# In silico affinity maturation of an antibody Fv against SdhE

The target is SdhE, an FAD assembly factor from Alphaproteobacteria. Residues are numbered sequentially along each chain shown.

Target sequence: MLNNLETRRKRLKFRAWRRGFREADLILGPFVDLHAQDFDAVQLDELEALLEFPDQDLYEWIVEKTVEPPEASGEILQQIRAFRDQVYMNLGEDHGG

Starting antibody Fv, heavy-chain then light-chain: VH: EVQLVQSGAEVKKPGSSVKVSCKASGGSLSDLIVNWVRQAPGQGLEWMGGILAIYGTANYAQKFQGRVTITADESTSTAYMELSSLRSEDTAVYFCARLDFSGGGITMIWGQGTMVTVSS VL: QSVLTQPPSASGTPGLRVTISCSGSSSISSSLPINWYQHLPGTAPKLLIHSNNKRASGVPDRFSGSKSGTSASLAISGLQSEDEADYYCAAYLILQLRSVFGGGTKLTVL

Folding the sequences together gives this model.
């Protein structure tokens, strides 16, 4: 039987892989699988709120095509962007941001 | 714990095709990235292609584009790699592997390998 | 054009230390994690190091990894005859559904 935080982590893992937007799923899915197990309740709150935004908007914020609104800004989005850099070819040092 | 179990060794004639299966046991392929990698005798590990099982979309190494087809069947938790127009240089051990994120890093879980021998 | 480049061979003396290099091309991010595998022909590769420097479960302390920028190194101290194997650095380009392997280094223990 899973505890409350573990149940939230399982739901987040399921949702992050199944947004119906391949490029977003390939960043969010692995990110949640790698990191959500180490998130406390506050960090899980922030991640859950991010996953409620429309897929296209969230993806554009992750790849910094558009600027996120204040309610999406924060530590978790910044961590997702850092993970993006780990999975992209050659965007690191020359990235204008 | 997810294990990948591959189909058995095959001996093929030049010009034919081979289809290797890779079954996930103890889990599902639905949220997995599965790669196919081969090693010919005396050669290094060579990436052939990968698939995101939930979308069924695949990406192939340019060398194999047009000869390789990678698919996934979520209902049976099985991925497949089919290589056509076989030649002797396709003699190799073929591995499936899935990306794994559960151990705090980006790693792979490997199948046991399938020997494919192409000889006349 | 190789994304990850390794020397094709290396040798070491029993009981001493050997290092195997892996150089990333300018086409990859310096944030890209590097893994190391030990490979005996006919078997699945065995994970030694993930995340640049973290040992996989059950791997002896004498195996260590390091990374600076896009250059990575595997070190094997207390070298033993059973360490004779092929060693691969690897990385994963997740958006391309792709595994990248170095050319491999055949380690001989003399």

Every structure and binding effect below is a computed estimate, not a measurement, and only experiments could confirm it.

## 1. Heavy-chain Tyr55 and Phe101

The first mutant carried aspartate in place of heavy-chain Tyr55 and serine in place of heavy-chain Phe101. The result was a large predicted loss, so the starting sequence remained the working design. Tyr55, in CDR-H2, had hydrogen-bonded to the target's Gly20 and Phe21 backbone and to Asp25, while packing against Gly20, Arg22 and Asp25. Phe101, in CDR-H3, had packed against target residues Trp17, Pro30, Asp33 and Leu34. The mutant's modelled pose was too uncertain to say what replaced those contacts. A plausible reason is the loss of two large aromatic side chains at once, though the pair cannot be separated here.

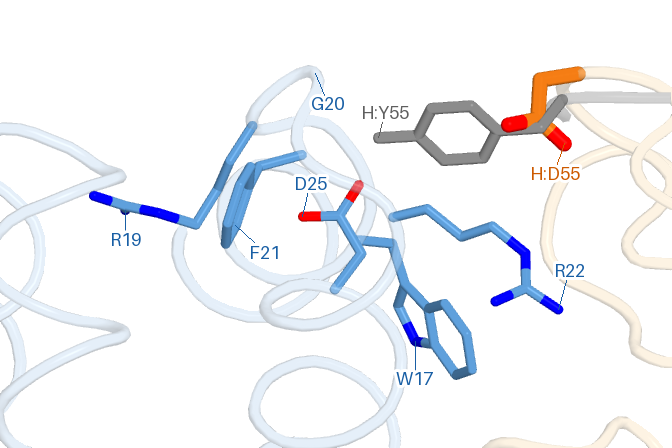
Heavy-chain Tyr55 (gray) and its aspartate replacement (orange), laid onto the earlier pose beside target residues (blue) including Gly20, Phe21, Arg22 and Asp25. Each close-up shows one of several predicted models, with close polar atoms joined by dashes; the description keeps to bonds found in a majority of the models.

## 2. Heavy-chain Ile106 and light-chain Ser27

Next came arginine in place of heavy-chain Ile106 together with arginine in place of light-chain Ser27. This mutant also showed a large predicted loss, and the working design stayed unchanged. Ile106, in CDR-H3, had packed against the target's Leu34 and Phe83, a greasy spot where a charged arginine would probably be unwelcome. Ser27, in CDR-L1, had paired backbone to backbone with the target's Asn90. Again the model gave no dependable pose, so the new contacts are unknown and neither substitution can be blamed alone.

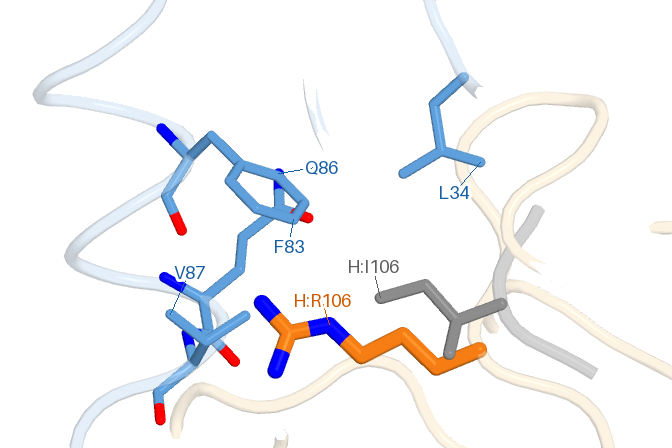
Heavy-chain Ile106 and its arginine replacement, laid onto the earlier pose near target residues Leu34, Phe83, Gln86 and Val87.

## 3. Heavy-chain Tyr55 and light-chain Ser30

Aspartate in place of heavy-chain Tyr55 returned, this time with glycine in place of light-chain Ser30. The outcome was a predicted loss, and the substitutions were dropped. Here the pose could be read: Asp55 held no lasting contact with the target, so all of Tyr55's hydrogen bonds and packing were gone. Light-chain residue 30, in CDR-L1, had no steady contact before or after. The binder also shifted, and light-chain Ser29, Ser31 and Pro33 lost contacts with the target's Asp85 and Gln86. Aspartate is smaller than tyrosine and lacks its ring, which probably explains much of the lost contact.

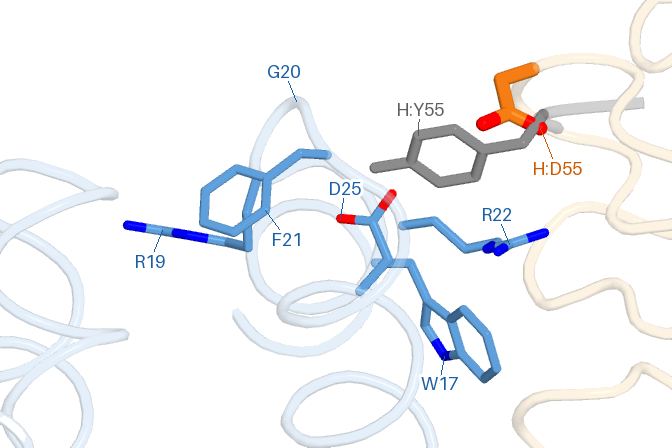
Aspartate in place of heavy-chain Tyr55, with target residues Gly20, Phe21, Arg22 and Asp25.

## 4. Light-chain Leu32 and Leu93

This mutant had valine in place of light-chain Leu32, in CDR-L1, and alanine in place of light-chain Leu93, in CDR-L3. It brought a predicted gain, and both substitutions entered the working design. Ala93 still packed against the target's Met89, as Leu93 had. Val32, like Leu32, made only slight contact, now spread over Asp85, Gln86, Tyr88 and Met89. Nearby, light-chain Arg98 began packing against the target's Leu91 and Val100 against Met89, while Ser29 lost a hydrogen bond to the Asp85 backbone and Leu95 lost its packing on Tyr88. Smaller side chains may have let the light chain settle differently, but the contacts do not settle the matter or show which substitution mattered.

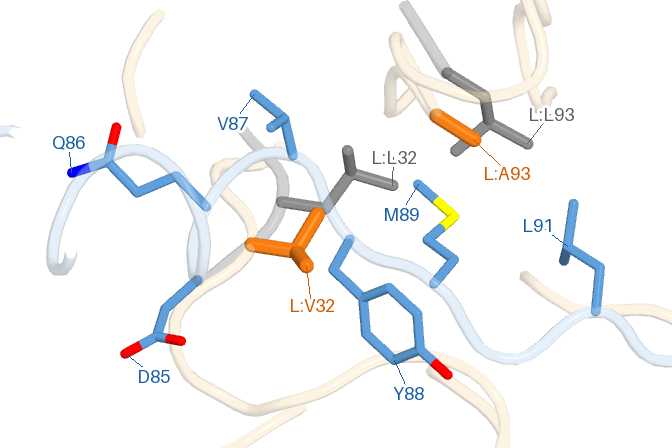
Alanine in place of light-chain Leu93 and valine in place of Leu32, near target residues Asp85, Gln86, Tyr88, Met89 and Leu91.

## 5. Heavy-chain Asp31 and Ala53

Threonine in place of heavy-chain Asp31 was paired with proline in place of heavy-chain Ala53. Another predicted gain followed, and both substitutions were carried forward. In the working design Asp31, in CDR-H1, had no steady contact with the target; Thr31 packed against the target's Trp17. Threonine is uncharged and has a methyl group, which probably suits an aromatic neighbor better than a charged carboxylate. Residue 53, in CDR-H2, touched nothing steadily either way, so any contribution from the proline is not visible in the contacts.

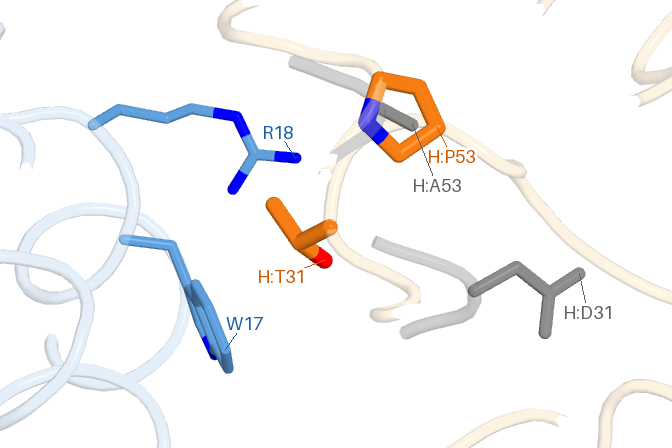
Threonine in place of heavy-chain Asp31 and proline in place of Ala53, with the old binder laid onto the new pose near target residues Trp17 and Arg18.

## 6. Heavy-chain Ser30 and Tyr55

Asparagine in place of heavy-chain Ser30 was combined with valine in place of heavy-chain Tyr55. The mutant suffered a predicted loss and was set aside. Ser30, in CDR-H1, had only grazed the target's Arg18, and Asn30 did not hold even that. Val55 kept packing against Arg22 but gave up Tyr55's hydrogen bonds to the Gly20 and Phe21 backbone and to Asp25. A new hydrogen bond from the light-chain Leu95 backbone to Arg22 did not make up the difference. Valine has no polar group to replace tyrosine's hydroxyl, the likeliest reason for the loss.

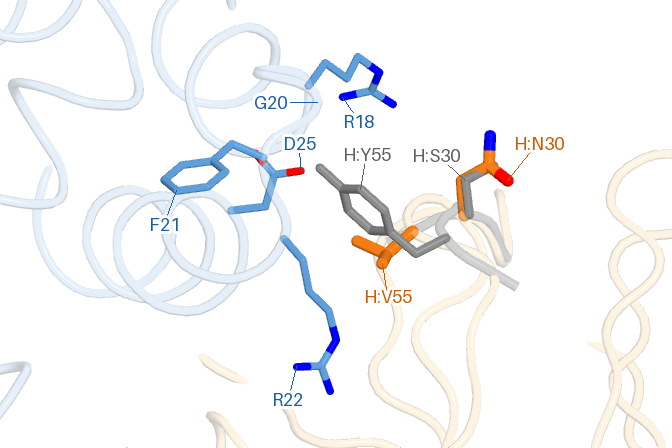
Valine in place of heavy-chain Tyr55 and asparagine in place of Ser30, with target residues Arg18, Gly20, Phe21, Arg22 and Asp25.

## 7. Heavy-chain Ser102 and light-chain Ile94

Here asparagine stood in place of heavy-chain Ser102 and tyrosine in place of light-chain Ile94. A large predicted loss resulted, leaving the working design as it was. Tyr94, in CDR-L3, actually kept Ile94's packing on the target's Leu26, Pro30 and Val87 and added a backbone-to-backbone hydrogen bond with Val87. Asn102, in CDR-H3, lost Ser102's faint touch on Asp33 and Gln37. Elsewhere, heavy-chain Ile33 came off Trp17 and Tyr55 lost its hold on Gly20. The bulk of tyrosine may have strained the fit, but the two substitutions were not tested apart.

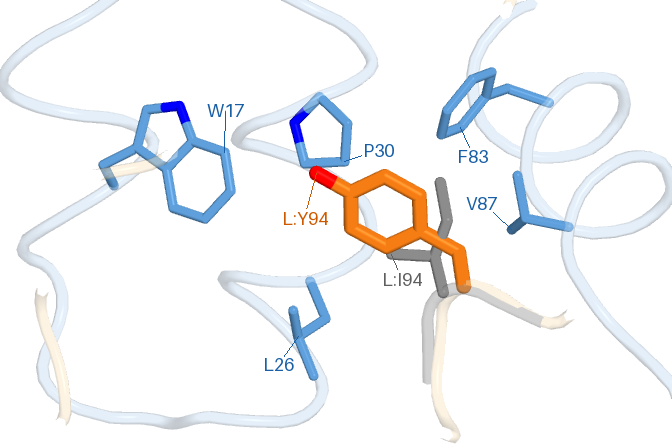
Tyrosine in place of light-chain Ile94, near target residues Leu26, Pro30, Phe83 and Val87.

## 8. Heavy-chain Phe101 and Gly104

The next mutant had isoleucine in place of heavy-chain Phe101 and tyrosine in place of heavy-chain Gly104. It took a large predicted loss and was not kept. Ile101 still packed against the target's Pro30 and Leu34 but no longer reached Trp17 or Asp33. Gly104, also in CDR-H3, had brushed Leu34; Tyr104 found no steady contact at all. Heavy-chain Ile33 lost its packing on Trp17 too. Isoleucine is smaller than phenylalanine and has no aromatic ring, which fits the thinner contact, though Tyr104 may have contributed.

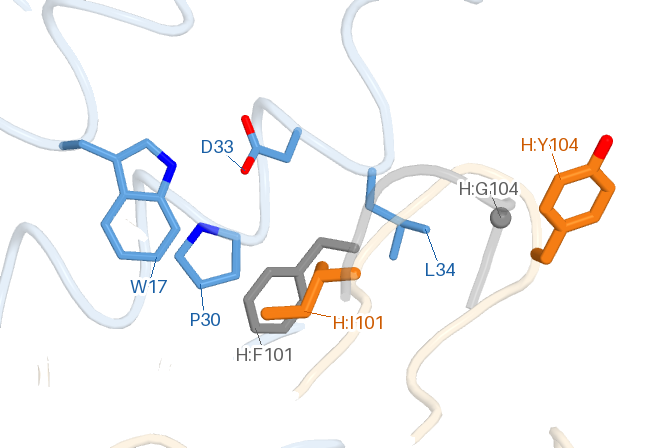
Isoleucine in place of heavy-chain Phe101 and tyrosine in place of Gly104, with target residues Trp17, Pro30, Asp33 and Leu34.

## 9. Heavy-chain Ile54 and Phe101

Leucine in place of heavy-chain Ile54 joined histidine in place of heavy-chain Phe101. The prediction was a large loss, so the working design stood. On contacts alone this is surprising: His101 packed against the same four target residues as Phe101 and added hydrogen bonds with Asp33 and Leu34. Leu54, in CDR-H2, only grazed the target where Ile54 had packed on Arg18, and Ile33 and Tyr55 lost contacts with Trp17 and Gly20. Histidine is more polar than phenylalanine, a possible cost in a largely greasy setting.

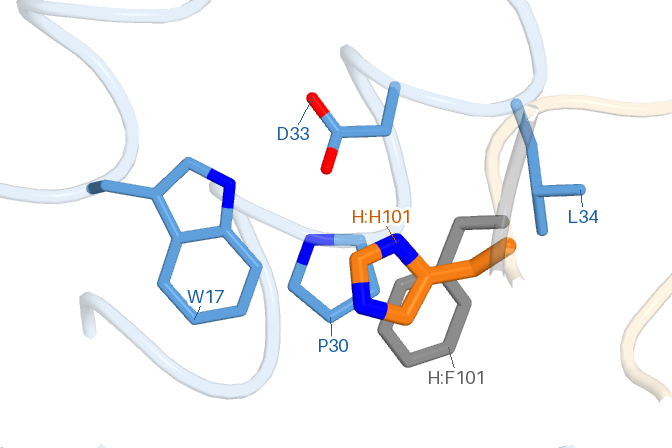
Histidine in place of heavy-chain Phe101, with target residues Trp17, Pro30, Asp33 and Leu34.

## 10. Heavy-chain Tyr55 and Ser102

Alanine in place of heavy-chain Tyr55 came with leucine in place of heavy-chain Ser102. There was a predicted loss, and neither substitution was retained. Ala55 had no steady contact with the target, so Tyr55's whole network with Gly20, Phe21, Arg22 and Asp25 disappeared. Leu102 touched Gln37 only lightly, much as Ser102 had. Alanine is simply too small and nonpolar to stand in for tyrosine, which probably accounts for the missing contacts.

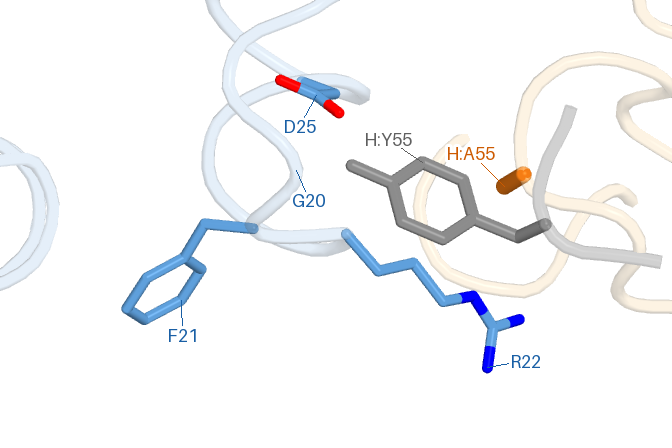
Alanine in place of heavy-chain Tyr55, with target residues Gly20, Phe21, Arg22 and Asp25.

## 11. Heavy-chain Ile54 and light-chain Ser27

This mutant carried leucine in place of heavy-chain Ile54 and arginine in place of light-chain Ser27. Predicted binding was essentially unchanged, and the working design was left alone. Leu54 packed against the target's Arg18 just as Ile54 had. Arg27 kept the hydrogen bonds with Asn90 and added packing on Asn90 and Leu91, yet heavy-chain Tyr55 lost its contacts with Gly20. Those changes may have offset one another.

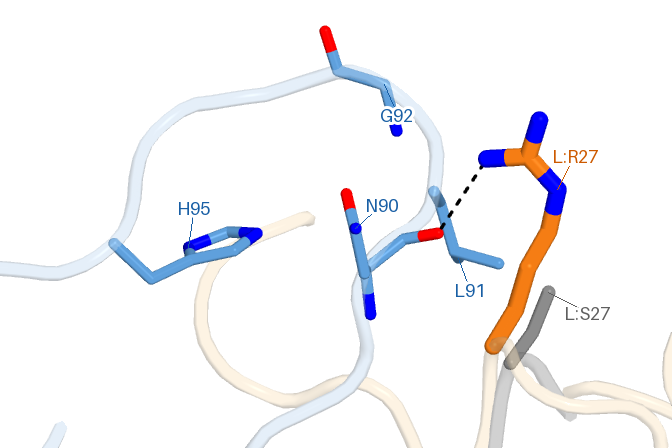
Arginine in place of light-chain Ser27, near target residues Asn90, Leu91, Gly92 and His95.

## 12. Heavy-chain Tyr55 and Leu99

Phenylalanine in place of heavy-chain Tyr55 was tried with asparagine in place of heavy-chain Leu99. A large predicted loss kept the working design in place. Phe55 packed on the target's Arg22, Asp25 and Leu26, but without a hydroxyl it could not keep the side-chain hydrogen bonds to Gly20, Phe21 and Asp25. Leu99, in CDR-H3, had no steady target contact before or after substitution. Heavy-chain Ile33, Leu52 and Ile54 each lost packing as well, so the size of the loss cannot be pinned on Phe55 alone.

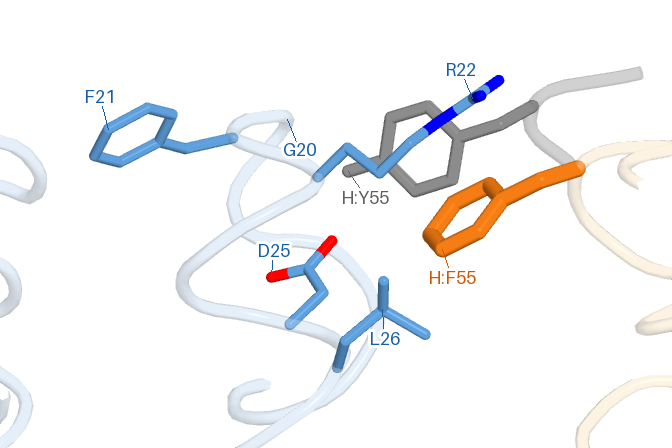
Phenylalanine in place of heavy-chain Tyr55, with target residues Gly20, Phe21, Arg22, Asp25 and Leu26.

## 13. Light-chain Ile94 and Arg98

Valine in place of light-chain Ile94 accompanied glycine in place of light-chain Arg98. The prediction showed no real difference, and the working design was not replaced. The smaller Val94 packed only on the target's Val87, losing Leu26 and Pro30. Gly98 gave up Arg98's packing on Leu91 and its salt bridge with Asp94. Light-chain Leu95 gained packing on Val87 and Tyr88, and Gln96 gained a hydrogen bond to the Met89 backbone, which may have compensated.

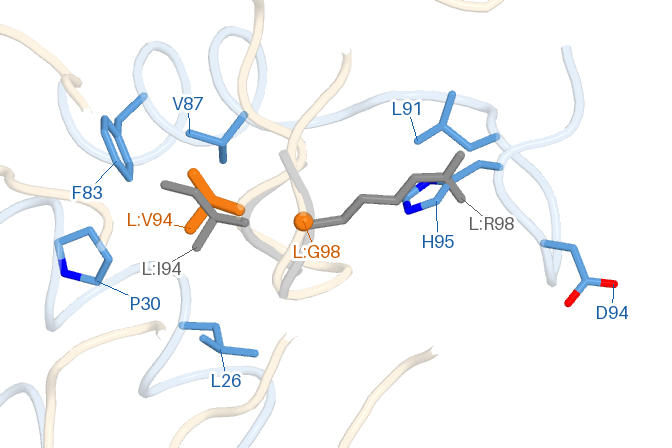
Valine in place of light-chain Ile94 and glycine in place of Arg98, near target residues Leu26, Pro30, Val87, Leu91 and Asp94.

## 14. Heavy-chain Leu52 and light-chain Ser31

Tyrosine replaced heavy-chain Leu52 while alanine replaced light-chain Ser31. The mutant gave a predicted loss and went no further. Tyr52, in CDR-H2, kept Leu52's packing on the target's Trp17 and Leu26, and added contact with Asp25 plus hydrogen bonds to Asp25 and the Trp17 backbone. Ala31, in CDR-L1, still packed on Asp85. Heavy-chain Ile54 lost Arg18, but overall the contacts do not explain the result.

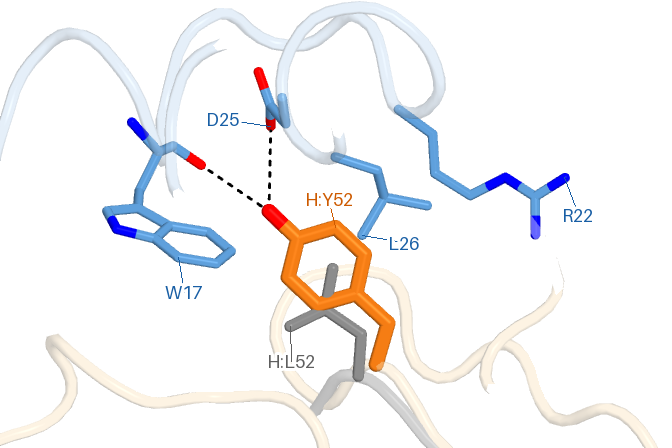
Tyrosine in place of heavy-chain Leu52, with target residues Trp17, Arg22, Asp25 and Leu26.

## 15. Heavy-chain Phe101 and light-chain Val32

Leucine in place of heavy-chain Phe101 was joined by alanine in place of light-chain Val32. A predicted loss followed, and the working design was kept. Leu101 packed on the target's Pro30, Asp33 and Leu34 but not on Trp17, and heavy-chain Ile33 also left Trp17. Ala32 touched Gln86 and Met89 only lightly. Leucine is greasy but not aromatic, which may be why Trp17 was lost.

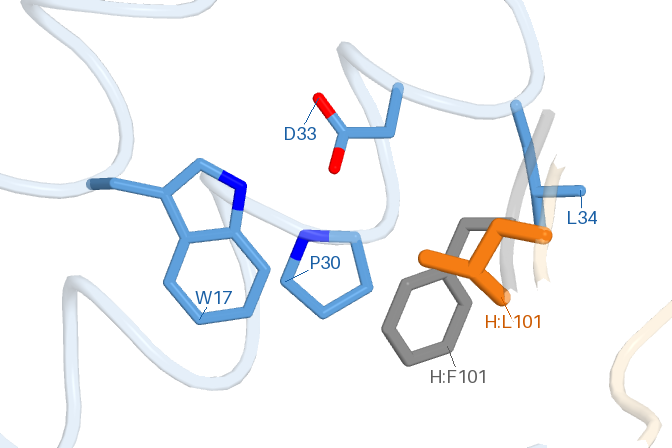
Leucine in place of heavy-chain Phe101, with target residues Trp17, Pro30, Asp33 and Leu34.

## The final design

The best design was therefore the one reached in trial 5, with heavy-chain Thr31 and Pro53 and light-chain Val32 and Ala93. Against the start it showed a large predicted gain.

Final design, heavy-chain then light-chain: VH: EVQLVQSGAEVKKPGSSVKVSCKASGGSLSTLIVNWVRQAPGQGLEWMGGILPIYGTANYAQKFQGRVTITADESTSTAYMELSSLRSEDTAVYFCARLDFSGGGITMIWGQGTMVTVSS VL: QSVLTQPPSASGTPGLRVTISCSGSSSISSSVPINWYQHLPGTAPKLLIHSNNKRASGVPDRFSGSKSGTSASLAISGLQSEDEADYYCAAYAILQLRSVFGGGTKLTVL

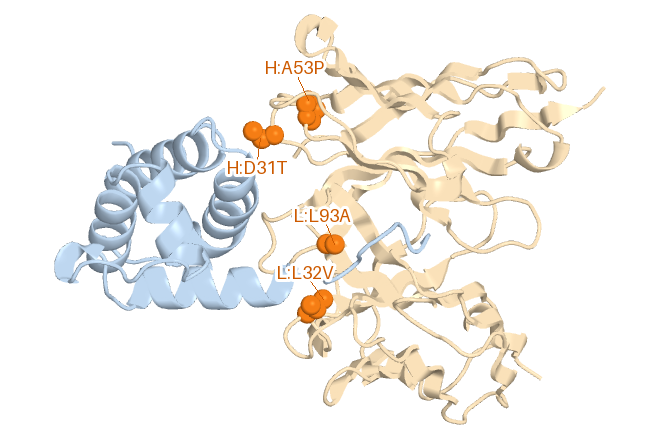
The whole modelled complex, with the target in pale blue, the binder in pale orange and the four changed side chains as orange spheres.

## What this target wants from a binder

The predictions favor keeping tyrosine at heavy-chain position 55. Aspartate, valine, alanine and phenylalanine all came with losses, and all lacked its hydrogen bonds wherever the pose was readable. They likewise favor phenylalanine at heavy-chain position 101, against Trp17, Pro30, Asp33 and Leu34: serine, isoleucine, histidine and leucine all appeared in losing pairs. Since every mutant was a pair, these patterns are strong hints, not proof.

At heavy-chain position 31, a small uncharged side chain beside Trp17 looks better than aspartate. Small nonpolar residues at light-chain positions 32 and 93 arrived with a gain, though their shares are unknown. Light-chain position 94 seems to want a modest aliphatic residue, with tyrosine a risk. Arginine at heavy-chain position 106, facing Leu34 and Phe83, is best avoided. Light-chain position 27 and heavy-chain position 54 look more forgiving. Finally, extra contacts did not guarantee a better prediction, as histidine at heavy-chain position 101 and tyrosine at heavy-chain position 52 both showed.